Designing a nanobody against the DNA repair protein RecO

The target is the DNA repair protein RecO from Candidatus Roizmanbacteria.

Target sequence: MSSATHDRDQGIILKKRSLLNNIVRITIFSEHHGKIVLSAYGIKKINSRRLSHLETGNFLKFSFQEKDSFFSLRETETMYGYSKIKSSPEKLHTMYLIFFILNRVLPEMEPEEATFSLTKNFLKKLNNKEVNQHEIDECIINIFTLAGFIDESRTFDGVDSLDLAEKILGERIKLS

Starting nanobody, numbered sequentially along the chain: EVQLVESGGGLVQAGGSLRLSCVASGIEDDDPFMAWYRQPPGNERDWVATIAGGATLYADSVKGRFTVSRDNAKNTLYLQMNSLEPEDTATYYCWDFDLEIWGQGTLVTVSS

A model of the two together, with the target as the first chain:
């Protein structure tokens, strides 16, 4: 395995954030590299078309370069935009909640194939049909189970997924 | 460094209105995932409302009375509270899911 100056993958954008006028930080849950935090350089206000392809939730093929422990996003090709999720407030909120949980539980640069498949399948389901609360709760429970936060033998019938996530991740909620 | 600061709380009679603000400093955020929570005296913190990707959701107890909005240019999250009831009395907090920080809270007291 080379020290990697260029590689390719596919994945789901979990989060994006503008840092500077021409720099966007993007977190991708990738199939073969796990969670990757990358910078997209050269994006300017007048180049908003490129920025719109980097929307939270897009499934894309991408290439990236590593130099001195910094990851730079290169070529991208959006494969799915999940337009029905984005046009439904409830579905969009569900997607953001799943991504919040993934961001908290996924280690950087460690492949998590089972979690990736679970996430990809859930987004496809969420986009294409009605998803009830049981299915949402099951997805969240499975993410925590795969990440080692809960025991497979526990029963979560009737548990609000937001309450569960807060209980598991609550030590990171701080009052000042 | 990065802080969330709530304001706009106070004493109001039942049926009245208040608008809370939550100002984020030290960041620019064009894709916020944020929420309002409230903590009634002597009780646990309850979810009130969330904004994610421009979509808003509300707890059943506040639907139709409360409205969340965001001014991205001012980096400010708002909670418009109408038709207030004594049970809405609480310290209200804003929460940013991505930054994992809370504000210091603002007290709302609704008198009967």
């Amino acid at each position: 395995m080379s020290s990697a100056t260029h590689d390719r993958d596919q994945g789901i954008i979990l989060k994006k954030r503008s840092l500077l006028n021409n720099i966007v930080r993007i977190t991708i849950f990738s199939e073969h590299h796990g969670k990757i935090v990358l910078s997209a350089y050269g994006i300017k206000k007048i180049n908003s078309r490129r920025l719109s392809h980097l929307e939270t939730g897009n499934f894309l093929k991408f290439s990236f370069q590593e130099k001195d422990s910094f990851f730079s996003l290169r070529e991208t090709e959006t494969m799915y935009g999940y337009s029905k999720i984005k046009s439904s407030p409830e579905k969009l909120h569900t997607m953001y909640l799943i991504f919040f949980i993934l961001n908290r539980v996924l280690p950087e640069m460690e492949p998590e194939e089972a979690t990736f498949s679970l996430t990809k399948n859930f987004l496809k389901k969420l986009n294409n049909k009605e998803v009830n609360q049981h299915e949402i709760d099951e997805c969240i429970i499975n993410i925590f189970t795969l990440a080692g936060f809960i025991d497979e033998s526990r029963t979560f019938d009737g548990v609000d997924s937001l309450d569960l996530a807060e209980k598991i991740l609550g030590e990171r909620i701080k009052l000042s | 460094e990065v802080q969330l600061v709530e304001s706009g709380g106070g004493l109001v009679q039942a049926g009245g209105s208040l608008r809370l603000s939550c100002v984020a400093s030290g960041i620019e955020d064009d894709d916020p995932f944020m929420a309002w929570y409230r903590q009634p005296p002597g009780n646990e913190r309850d979810w009130v409302a969330t904004i994610a990707g421009g979509a808003t959701l509300y707890a059943d107890s506040v639907k139709g009375r409360f409205t969340v909005s965001r001014d991205n240019a001012k980096n400010t999250l708002y909670l418009q509270m109408n038709s207030l009831e004594p049970e809405d009395t609480a310290t209200y907090y804003c929460w940013d899911f991505d930054l994992e920080i809370w504000g210091q809270g603002t007290l709302v007291t609704v008198s009967s």

Every structure and every outcome described here is computed; none has been measured in a laboratory.

1. The first design makes two replacements in the starting nanobody, E28I + L99F. Glu28 sits in CDR1, the first of the binder's three variable loops, and only brushes the target's Arg17 and Ser18. Leu99 is in CDR3, the third loop, where it rests against Arg17. The new design scores far above the start, so both replacements are kept and it becomes the template, the running best on which the next design is built. The contacts hardly change: Ile28 lightly touches Ser18, and Phe99 still lies against Arg17. An aromatic ring can suit a positively charged arginine, which may help, but the contacts do not account for so large a gain or divide it between the two replacements.

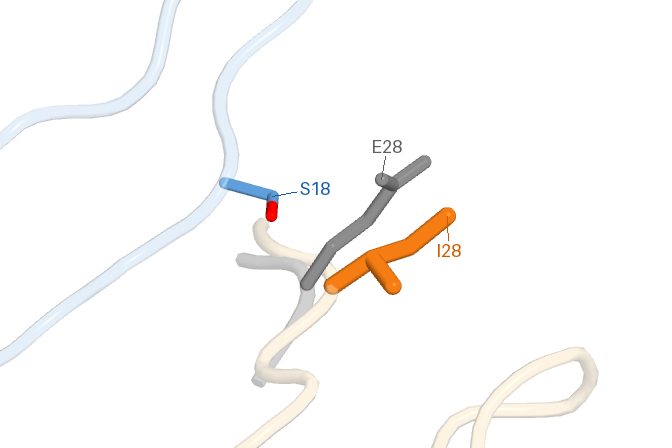
The E28I replacement near the target's Ser18, with the old side chain in gray, the new one in orange and the target residue in blue. Dashes in these pictures mark polar contacts in a single prediction; some don't hold up in repeat predictions, and the text doesn't count them.

2. Next comes F33Y + F97Y, which adds a hydroxyl group to two aromatic side chains. In the template, Phe33 of CDR1 packs against the target's Tyr96 and Leu97, while Phe97 of CDR3 packs against the target's Phe100. The pair scores below the template, which stays unchanged. The binder shifts in its modelled pose. Tyr33 now hydrogen-bonds to His93 and keeps Tyr96. Tyr97 hydrogen-bonds to Asn103 and to the backbone of Leu14, and packs on Lys15, Tyr96 and Phe100. The binder's Glu100 also gains a salt bridge with Lys15. Against this, Asp30 loses its hydrogen bond to Ser18, and Asp31 loses those to Thr56 and Tyr96. With gains and losses on both sides, the contacts alone do not explain the lower score.

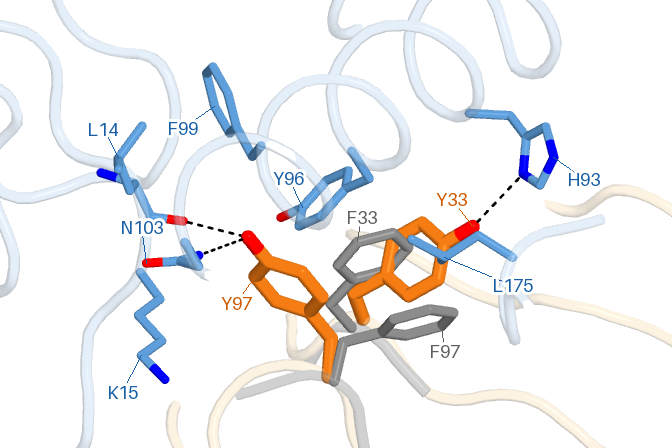
F33Y and F97Y with the old binder laid onto the new pose, near target residues Leu14, Lys15, His93, Tyr96 and Asn103.

3. The design F33Y + A52Y keeps the tyrosine at position 33 and places another in CDR2, the second loop. Phe33 packs on the target's Tyr96 and Leu97; the small Ala52 sits against His93 and Tyr96. The result falls far below the template, and neither replacement is carried forward. The prediction does not settle on a reliable placement, so no new contacts can be read for either tyrosine. Tyrosine is much larger than alanine, and position 52 may lack room for it, though the pairing leaves open which replacement does the harm.

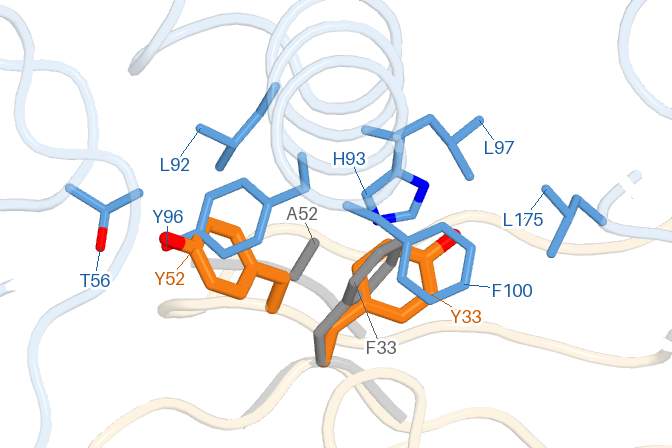
F33Y and A52Y laid onto the earlier design's pose, near target residues Leu92, His93, Tyr96 and Leu97.

4. Three replacements come together in G53K + A55L + F97Y. In CDR2, Gly53 lies at the edge of the target's Leu92 and Tyr96, while Ala55 packs on Pro89 and its backbone hydrogen-bonds to His93. Phe97 in CDR3 packs on Phe100. This design scores far below the template, which is retained. Lys53 does form a salt bridge with the target's Glu55, and Leu55 reaches Pro89 and Leu92. Tyr97, however, only packs on Phe100, and the pose shifts. The binder's Trp95 gains Phe100, but Asp31 lets go of Tyr96 and Phe33 of Leu97. One new salt bridge apparently does not repay the contacts lost around it.

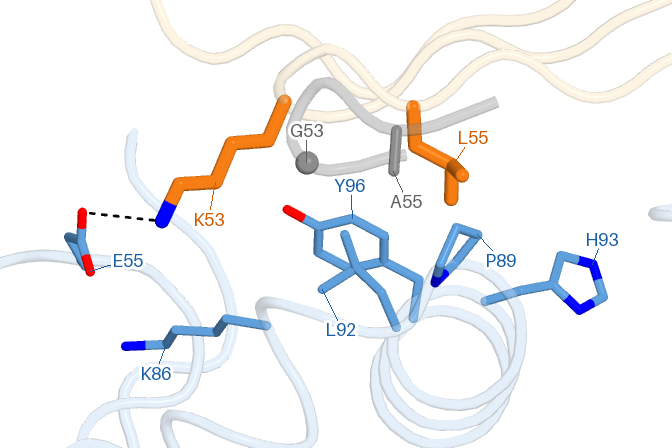
G53K and A55L near target residues Glu55, Pro89, Leu92 and Tyr96.

5. The design A52K + A55L works on CDR2 alone. Ala52 touches the target's His93 and Tyr96; Ala55 packs on Pro89, with its backbone hydrogen-bonded to His93. The score is below the template's, so both alanines remain. After a shift in pose, Lys52 packs on Leu92, and Leu55 covers Ser87 and Pro89. Around His93, the binder's Phe33 and Trp47 gain packing and Thr50 gains a hydrogen bond. In CDR1, Asp30 loses its hydrogen bond to Ser18, and Asp31 loses its bonds to Thr56 and Tyr96. Larger side chains cover more of the target here, but the mixed contacts do not say why the balance is unfavorable.

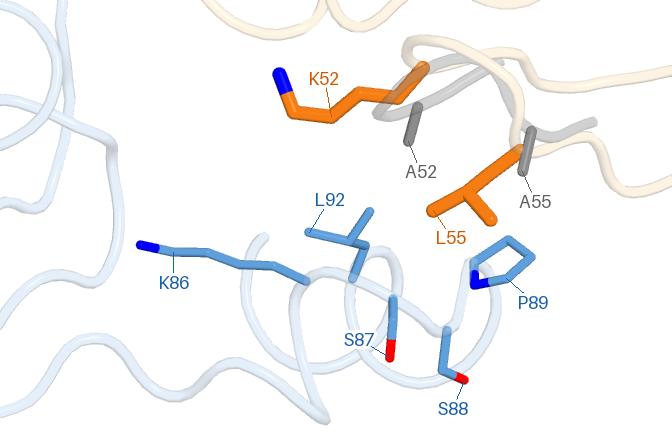
A52K and A55L with the old binder laid onto the new pose, near target residues Ser87, Pro89 and Leu92.

6. With I51T + G53H + W95Y, the changes touch residues at the margins of the interface. In CDR2, Ile51 grazes the target's His93 and Gly53 grazes Leu92 and Tyr96. In CDR3, Trp95 makes slight contact with Glu171 and Ile173. The design lands far below the template, and all three replacements are dropped. No dependable pose emerges, so the new contacts remain unknown. Threonine is more polar than isoleucine, histidine far bulkier than glycine, and tyrosine smaller than tryptophan; any of these differences could matter, and the design cannot separate them.

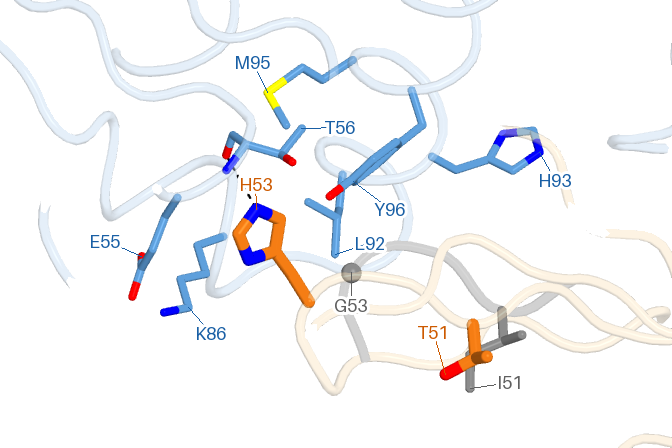
I51T and G53H near target residues Leu92, His93 and Tyr96.

7. In F33D + L57Y, an acid replaces the CDR1 phenylalanine that packs on the target's Tyr96 and Leu97, and a tyrosine replaces Leu57, the CDR2 residue that packs on Glu90 and His93. Far below the template is where this one scores, and the template stands. Asp33 does find a salt bridge with Lys86 and a hydrogen bond to Tyr96, and Tyr57 hydrogen-bonds to the backbone of Lys86 and packs on Ser87. The pose shifts, bringing the binder's Trp95 onto Leu175 and Phe97 onto Tyr96, while the hydrogen bonds of Asp30 and Asp31 disappear. A likely cost is placing a charge where a greasy ring had packed.

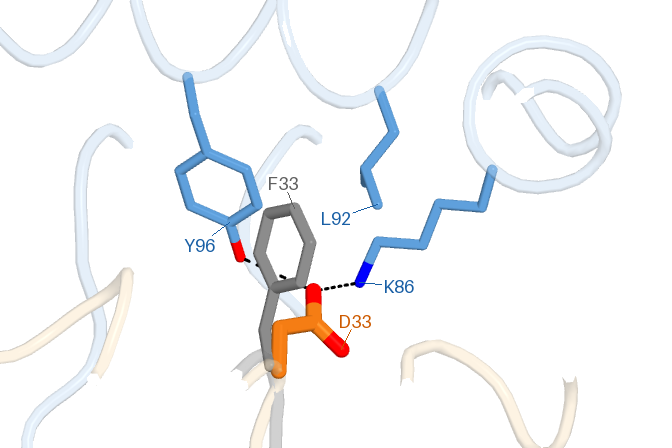
F33D with the old binder laid onto the new pose, near target residues Lys86, Leu92 and Tyr96.

8. The design A52K + A55L + F97Y repeats the CDR2 pair from the fifth design and adds tyrosine in CDR3. Before the change, Ala52 contacts the target's His93 and Tyr96, Ala55 contacts Pro89 and bonds to His93 through its backbone, and Phe97 packs on Phe100. The trio scores above the template and replaces it, so Lys52, Leu55 and Tyr97 are all carried forward. Lys52 packs on Leu92 and Tyr96, and Leu55 on Ser87 and Pro89. Tyr97 hydrogen-bonds to Asn103 and to the backbone of Leu14, while packing on Lys15, Tyr96, Phe100 and Leu175. The pose shifts: Ile27 gains Ser18 and Leu20, and Phe33 gains Leu175, though Asp30 and Asp31 again lose their hydrogen bonds. Since the CDR2 pair alone scored lower, F97Y makes the difference in this setting, probably because tyrosine combines an aromatic face with a polar group.

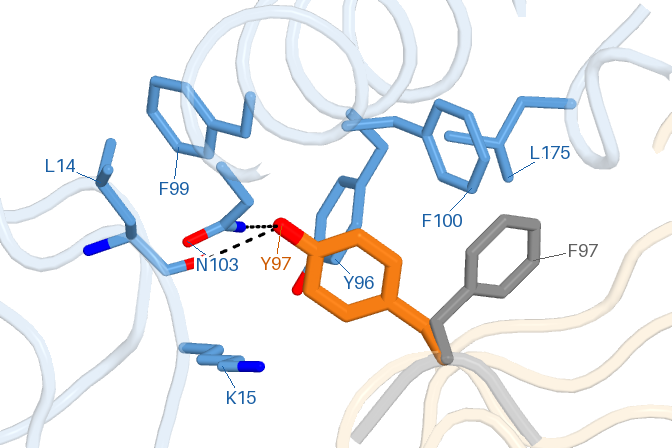
F97Y with the old binder laid onto the new pose, near target residues Leu14, Lys15, Phe100, Asn103 and Leu175.

9. I27L + F33Y + Y97L starts from the new template. Ile27 in CDR1 packs on the target's Ser18 and Leu20, Phe33 on Tyr96 and Leu175, and Tyr97 holds the hydrogen bonds and packing just described. The outcome is far below the template, so none of the three is kept. The modelled pose is too uncertain to assign new contacts. Leucine at 97 cannot supply the side-chain hydrogen bonds that tyrosine makes, a plausible reason for the drop, although the other two replacements may contribute.

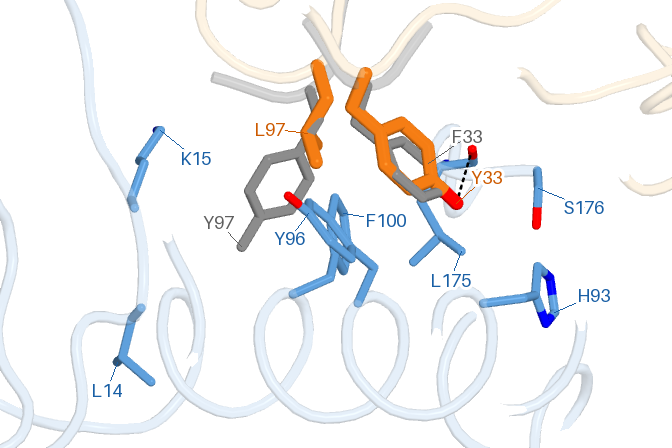
F33Y and Y97L near target residues Leu14, Lys15, His93, Tyr96 and Phe100.

10. T50L + L57T swaps the character of two CDR2 positions. Thr50 hydrogen-bonds to the target's His93 and packs against it; Leu57 packs on Pro89, Glu90 and His93. Together the replacements score below the template, which keeps its original residues. Leu50 still packs on His93 and adds Leu175, but the hydrogen bond is gone. Thr57 gains a hydrogen bond to the backbone of Pro89 and gives up the broader packing. The smaller, more polar threonine probably covers this patch less well than leucine.

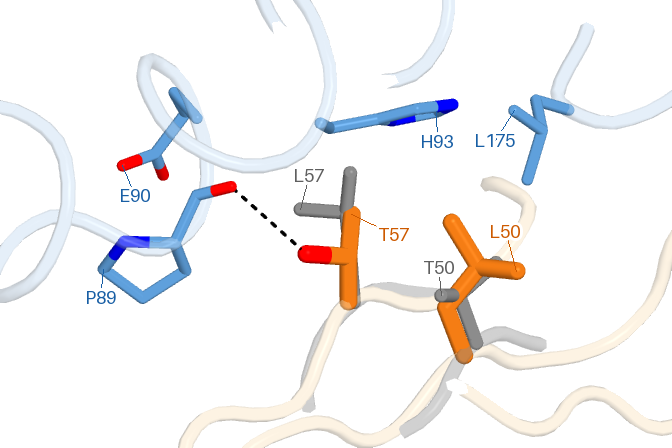
T50L and L57T near target residues Pro89, Glu90, His93 and Leu175.

11. The next pair is L57W + D98Q. Leu57 packs on the target's Pro89, Glu90 and His93. Asp98, in CDR3, hydrogen-bonds to the backbone of Lys16 and packs on that lysine. Scoring far below the template, the design is set aside with both replacements. Its pose is not predicted reliably enough to show what Trp57 or Gln98 touches. Glutamine is polar but lacks aspartate's negative charge, which may be missed beside the basic Lys16 and Arg17; the bulk of tryptophan is an equally open explanation.

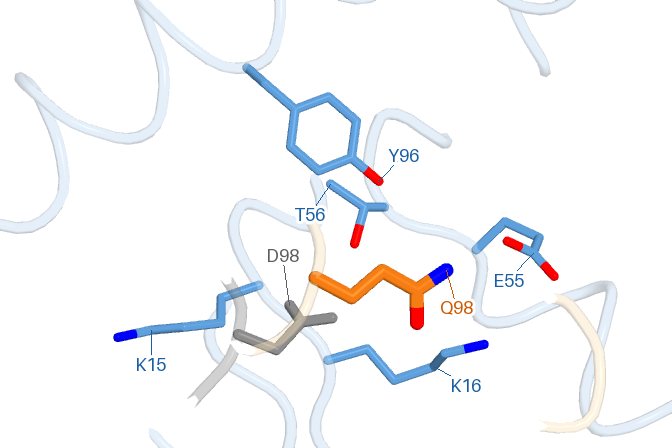
D98Q near target residues Lys15, Lys16, Thr56 and Tyr96.

12. F33S + L55Y + E100H alters all three loops. Phe33 packs on the target's Tyr96 and Leu175, Leu55 on Ser87 and Pro89, and Glu100 in CDR3 forms salt bridges with Lys15 and Arg104. The design scores below the template, and its replacements go no further. The binder adopts a different modelled pose. Ser33 hydrogen-bonds to Tyr96, Tyr55 makes only glancing contact with Lys86, and His100 packs on Leu97, Phe100 and Ile173 while hydrogen-bonding to the backbone of Ile173. Losing an acid that faced two basic residues is a likely part of the cost.

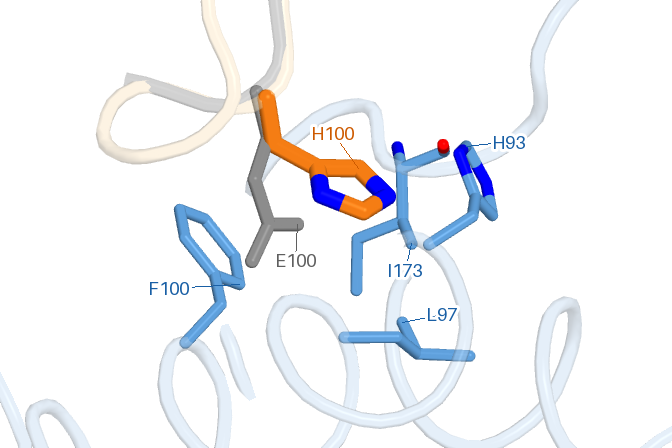
E100H with the old binder laid onto the new pose, near target residues His93, Leu97, Phe100 and Ile173.

13. D29I + F33Y stays within CDR1. Asp29 is only loosely associated with the target's Lys16 and Ser18, while Phe33 packs on Tyr96 and Leu175. The design scores level with the template, which is kept as it is. Ile29 has no lasting contact with the target. Tyr33 hydrogen-bonds to His93 and still packs on Tyr96, but no longer on Leu175. Elsewhere, Ile27 loses Leu20, Glu44 loses its packing on Arg172, and Thr50 loses its hydrogen bond to His93. Tyrosine's added polarity may simply trade one set of contacts for another.

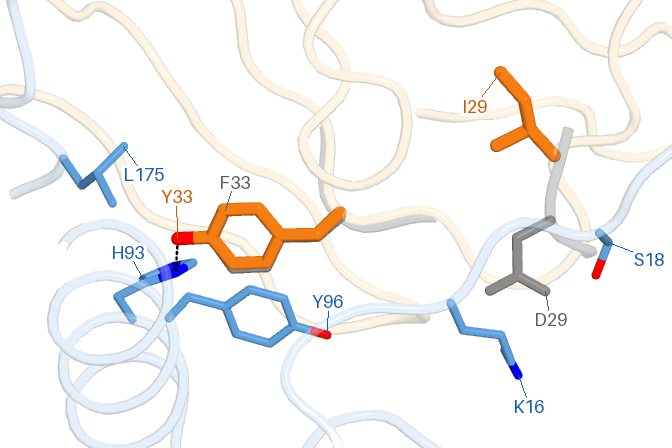
D29I and F33Y near target residues Lys16, Ser18, His93, Tyr96 and Leu175.

14. In T50Y + K52V + D98W, two CDR2 residues and one CDR3 residue change. Thr50 bonds to and packs on the target's His93, Lys52 packs on Leu92 and Tyr96, and Asp98 engages Lys16 through its backbone hydrogen bond and packing. The score is far below the template's, and nothing is carried forward. The prediction offers no trustworthy view of the new contacts. Tryptophan removes the negative charge at 98 and adds considerable bulk, a probable problem, but the two CDR2 replacements could also be responsible.

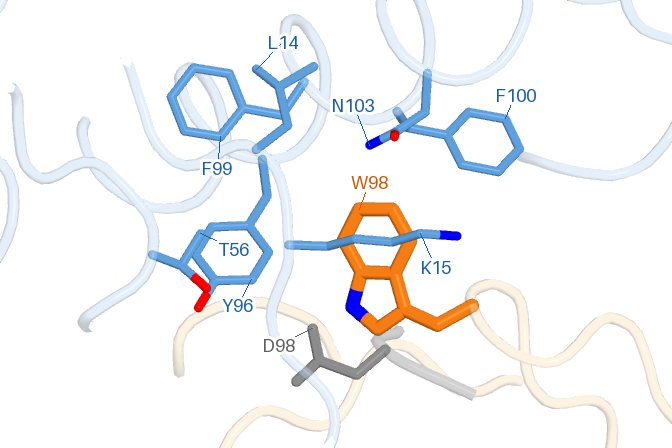
D98W near target residues Leu14, Lys15, Thr56, Tyr96 and Phe100.

15. F33Y + Y97V pairs a familiar CDR1 replacement with a small aliphatic residue in CDR3. Phe33 packs on the target's Tyr96 and Leu175. Tyr97 hydrogen-bonds to Asn103 and the backbone of Leu14 and packs on Lys15, Tyr96, Phe100 and Leu175. Far below the template once more, the design leaves it unchanged. Its new contacts cannot be read with confidence. Because F33Y held level when paired with D29I, suspicion falls on Y97V: valine has neither the aromatic ring nor the hydroxyl.

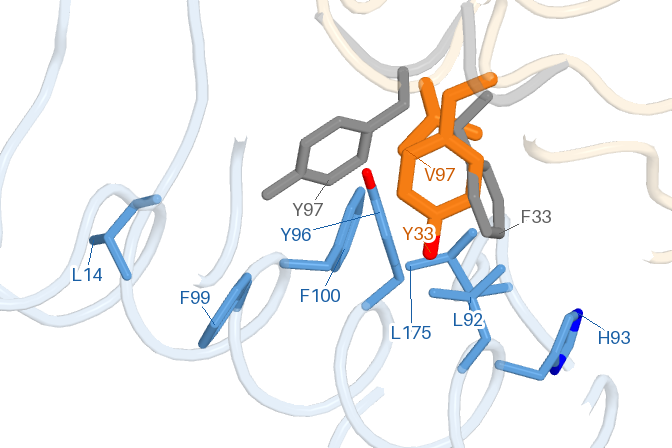
F33Y and Y97V laid onto the earlier design's pose, near target residues Leu14, His93, Tyr96, Phe100 and Leu175.

16. I27R + F33L + L55Q changes three residues with hydrophobic contacts: Ile27 on the target's Ser18 and Leu20, Phe33 on Tyr96 and Leu175, and Leu55 on Ser87 and Pro89. This combination comes out level with the template, which is retained. Arg27 settles on no target residue, though neighboring Ile28 now packs on Ser18. Leu33 keeps both of phenylalanine's partners, and Gln55 holds Ser87 and Pro89 while adding Leu92. Leucine is still hydrophobic, which may be why position 33 accepts it.

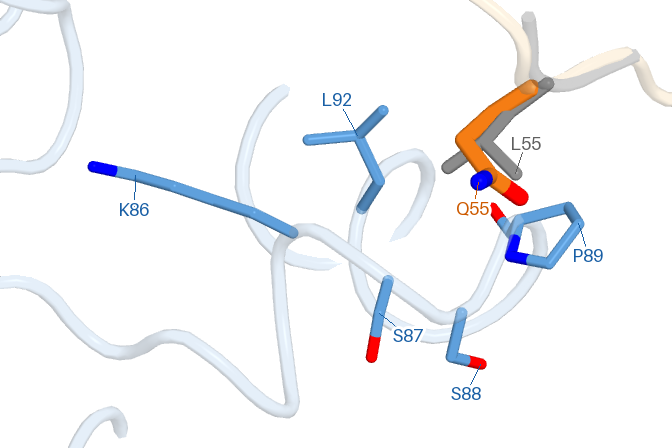
L55Q near target residues Ser87, Pro89 and Leu92.

17. D29S + T56S + D98G trims one side chain in each loop. Asp29 lies loosely near the target's Lys16 and Ser18, Thr56 in CDR2 barely meets Pro89, and Asp98 hydrogen-bonds to the backbone of Lys16 and packs on it. The design scores far below the template, and all three replacements are rejected. Without a dependable pose, the new contacts stay unresolved. Glycine has no side chain with which to replace aspartate's charge or hydrogen bond, so D98G is the likeliest source of the loss, though not an isolated one.

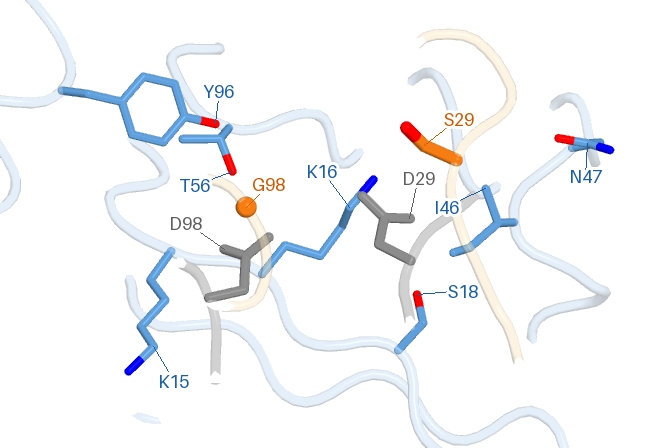
D29S and D98G near target residues Lys15, Lys16, Ser18 and Thr56.

The best design overall is therefore the eighth, which carries E28I, L99F, A52K, A55L and F97Y and scores far above the starting nanobody.

Final sequence: EVQLVESGGGLVQAGGSLRLSCVASGIIDDDPFMAWYRQPPGNERDWVATIKGGLTLYADSVKGRFTVSRDNAKNTLYLQMNSLEPEDTATYYCWDYDFEIWGQGTLVTVSS

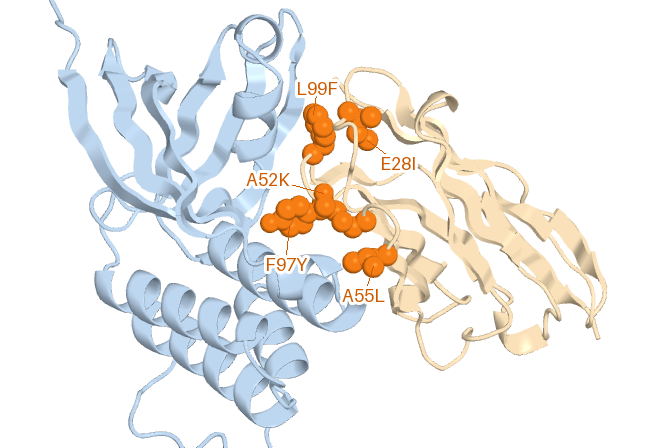
The whole final complex, with the target in pale blue, the binder in pale orange and the side chains that differ from the start as orange spheres.

What this target wants from a binder, as far as the predictions show, is a hydrophobic and aromatic core edged with well-placed charge. Position 97 favors tyrosine, which can pack among Tyr96, Phe100 and Leu175 and also hydrogen-bond to Asn103 and the backbone of Leu14. Its benefit depends on its neighbors, and designs with leucine or valine there score far lower. Position 33 favors a hydrophobic side chain against Tyr96: leucine and tyrosine appear in designs that hold level, while those with aspartate or serine fall. Leucine at 57 suits the patch of Pro89, Glu90 and His93, since every design replacing it does worse, always with a companion change.

The basic strip of Lys15, Lys16, Arg17 and Arg104 favors acids at 98 and 100. Each design that replaces Asp98 scores far lower, though never with that change alone. In CDR2, threonine at 50, lysine at 52 and leucine at 55 work together in the best design; glutamine at 55 also appears tolerable. In the framework, Glu44 and Asp46 form salt bridges with Arg172 and are worth preserving. One weak point remains: the binder's Asp31 sits close to the target's Glu55, and like charges repel. The predictions favor avoiding a charge at 33, large aromatics at 52, and the loss of the acid at 98 or the tyrosine at 97.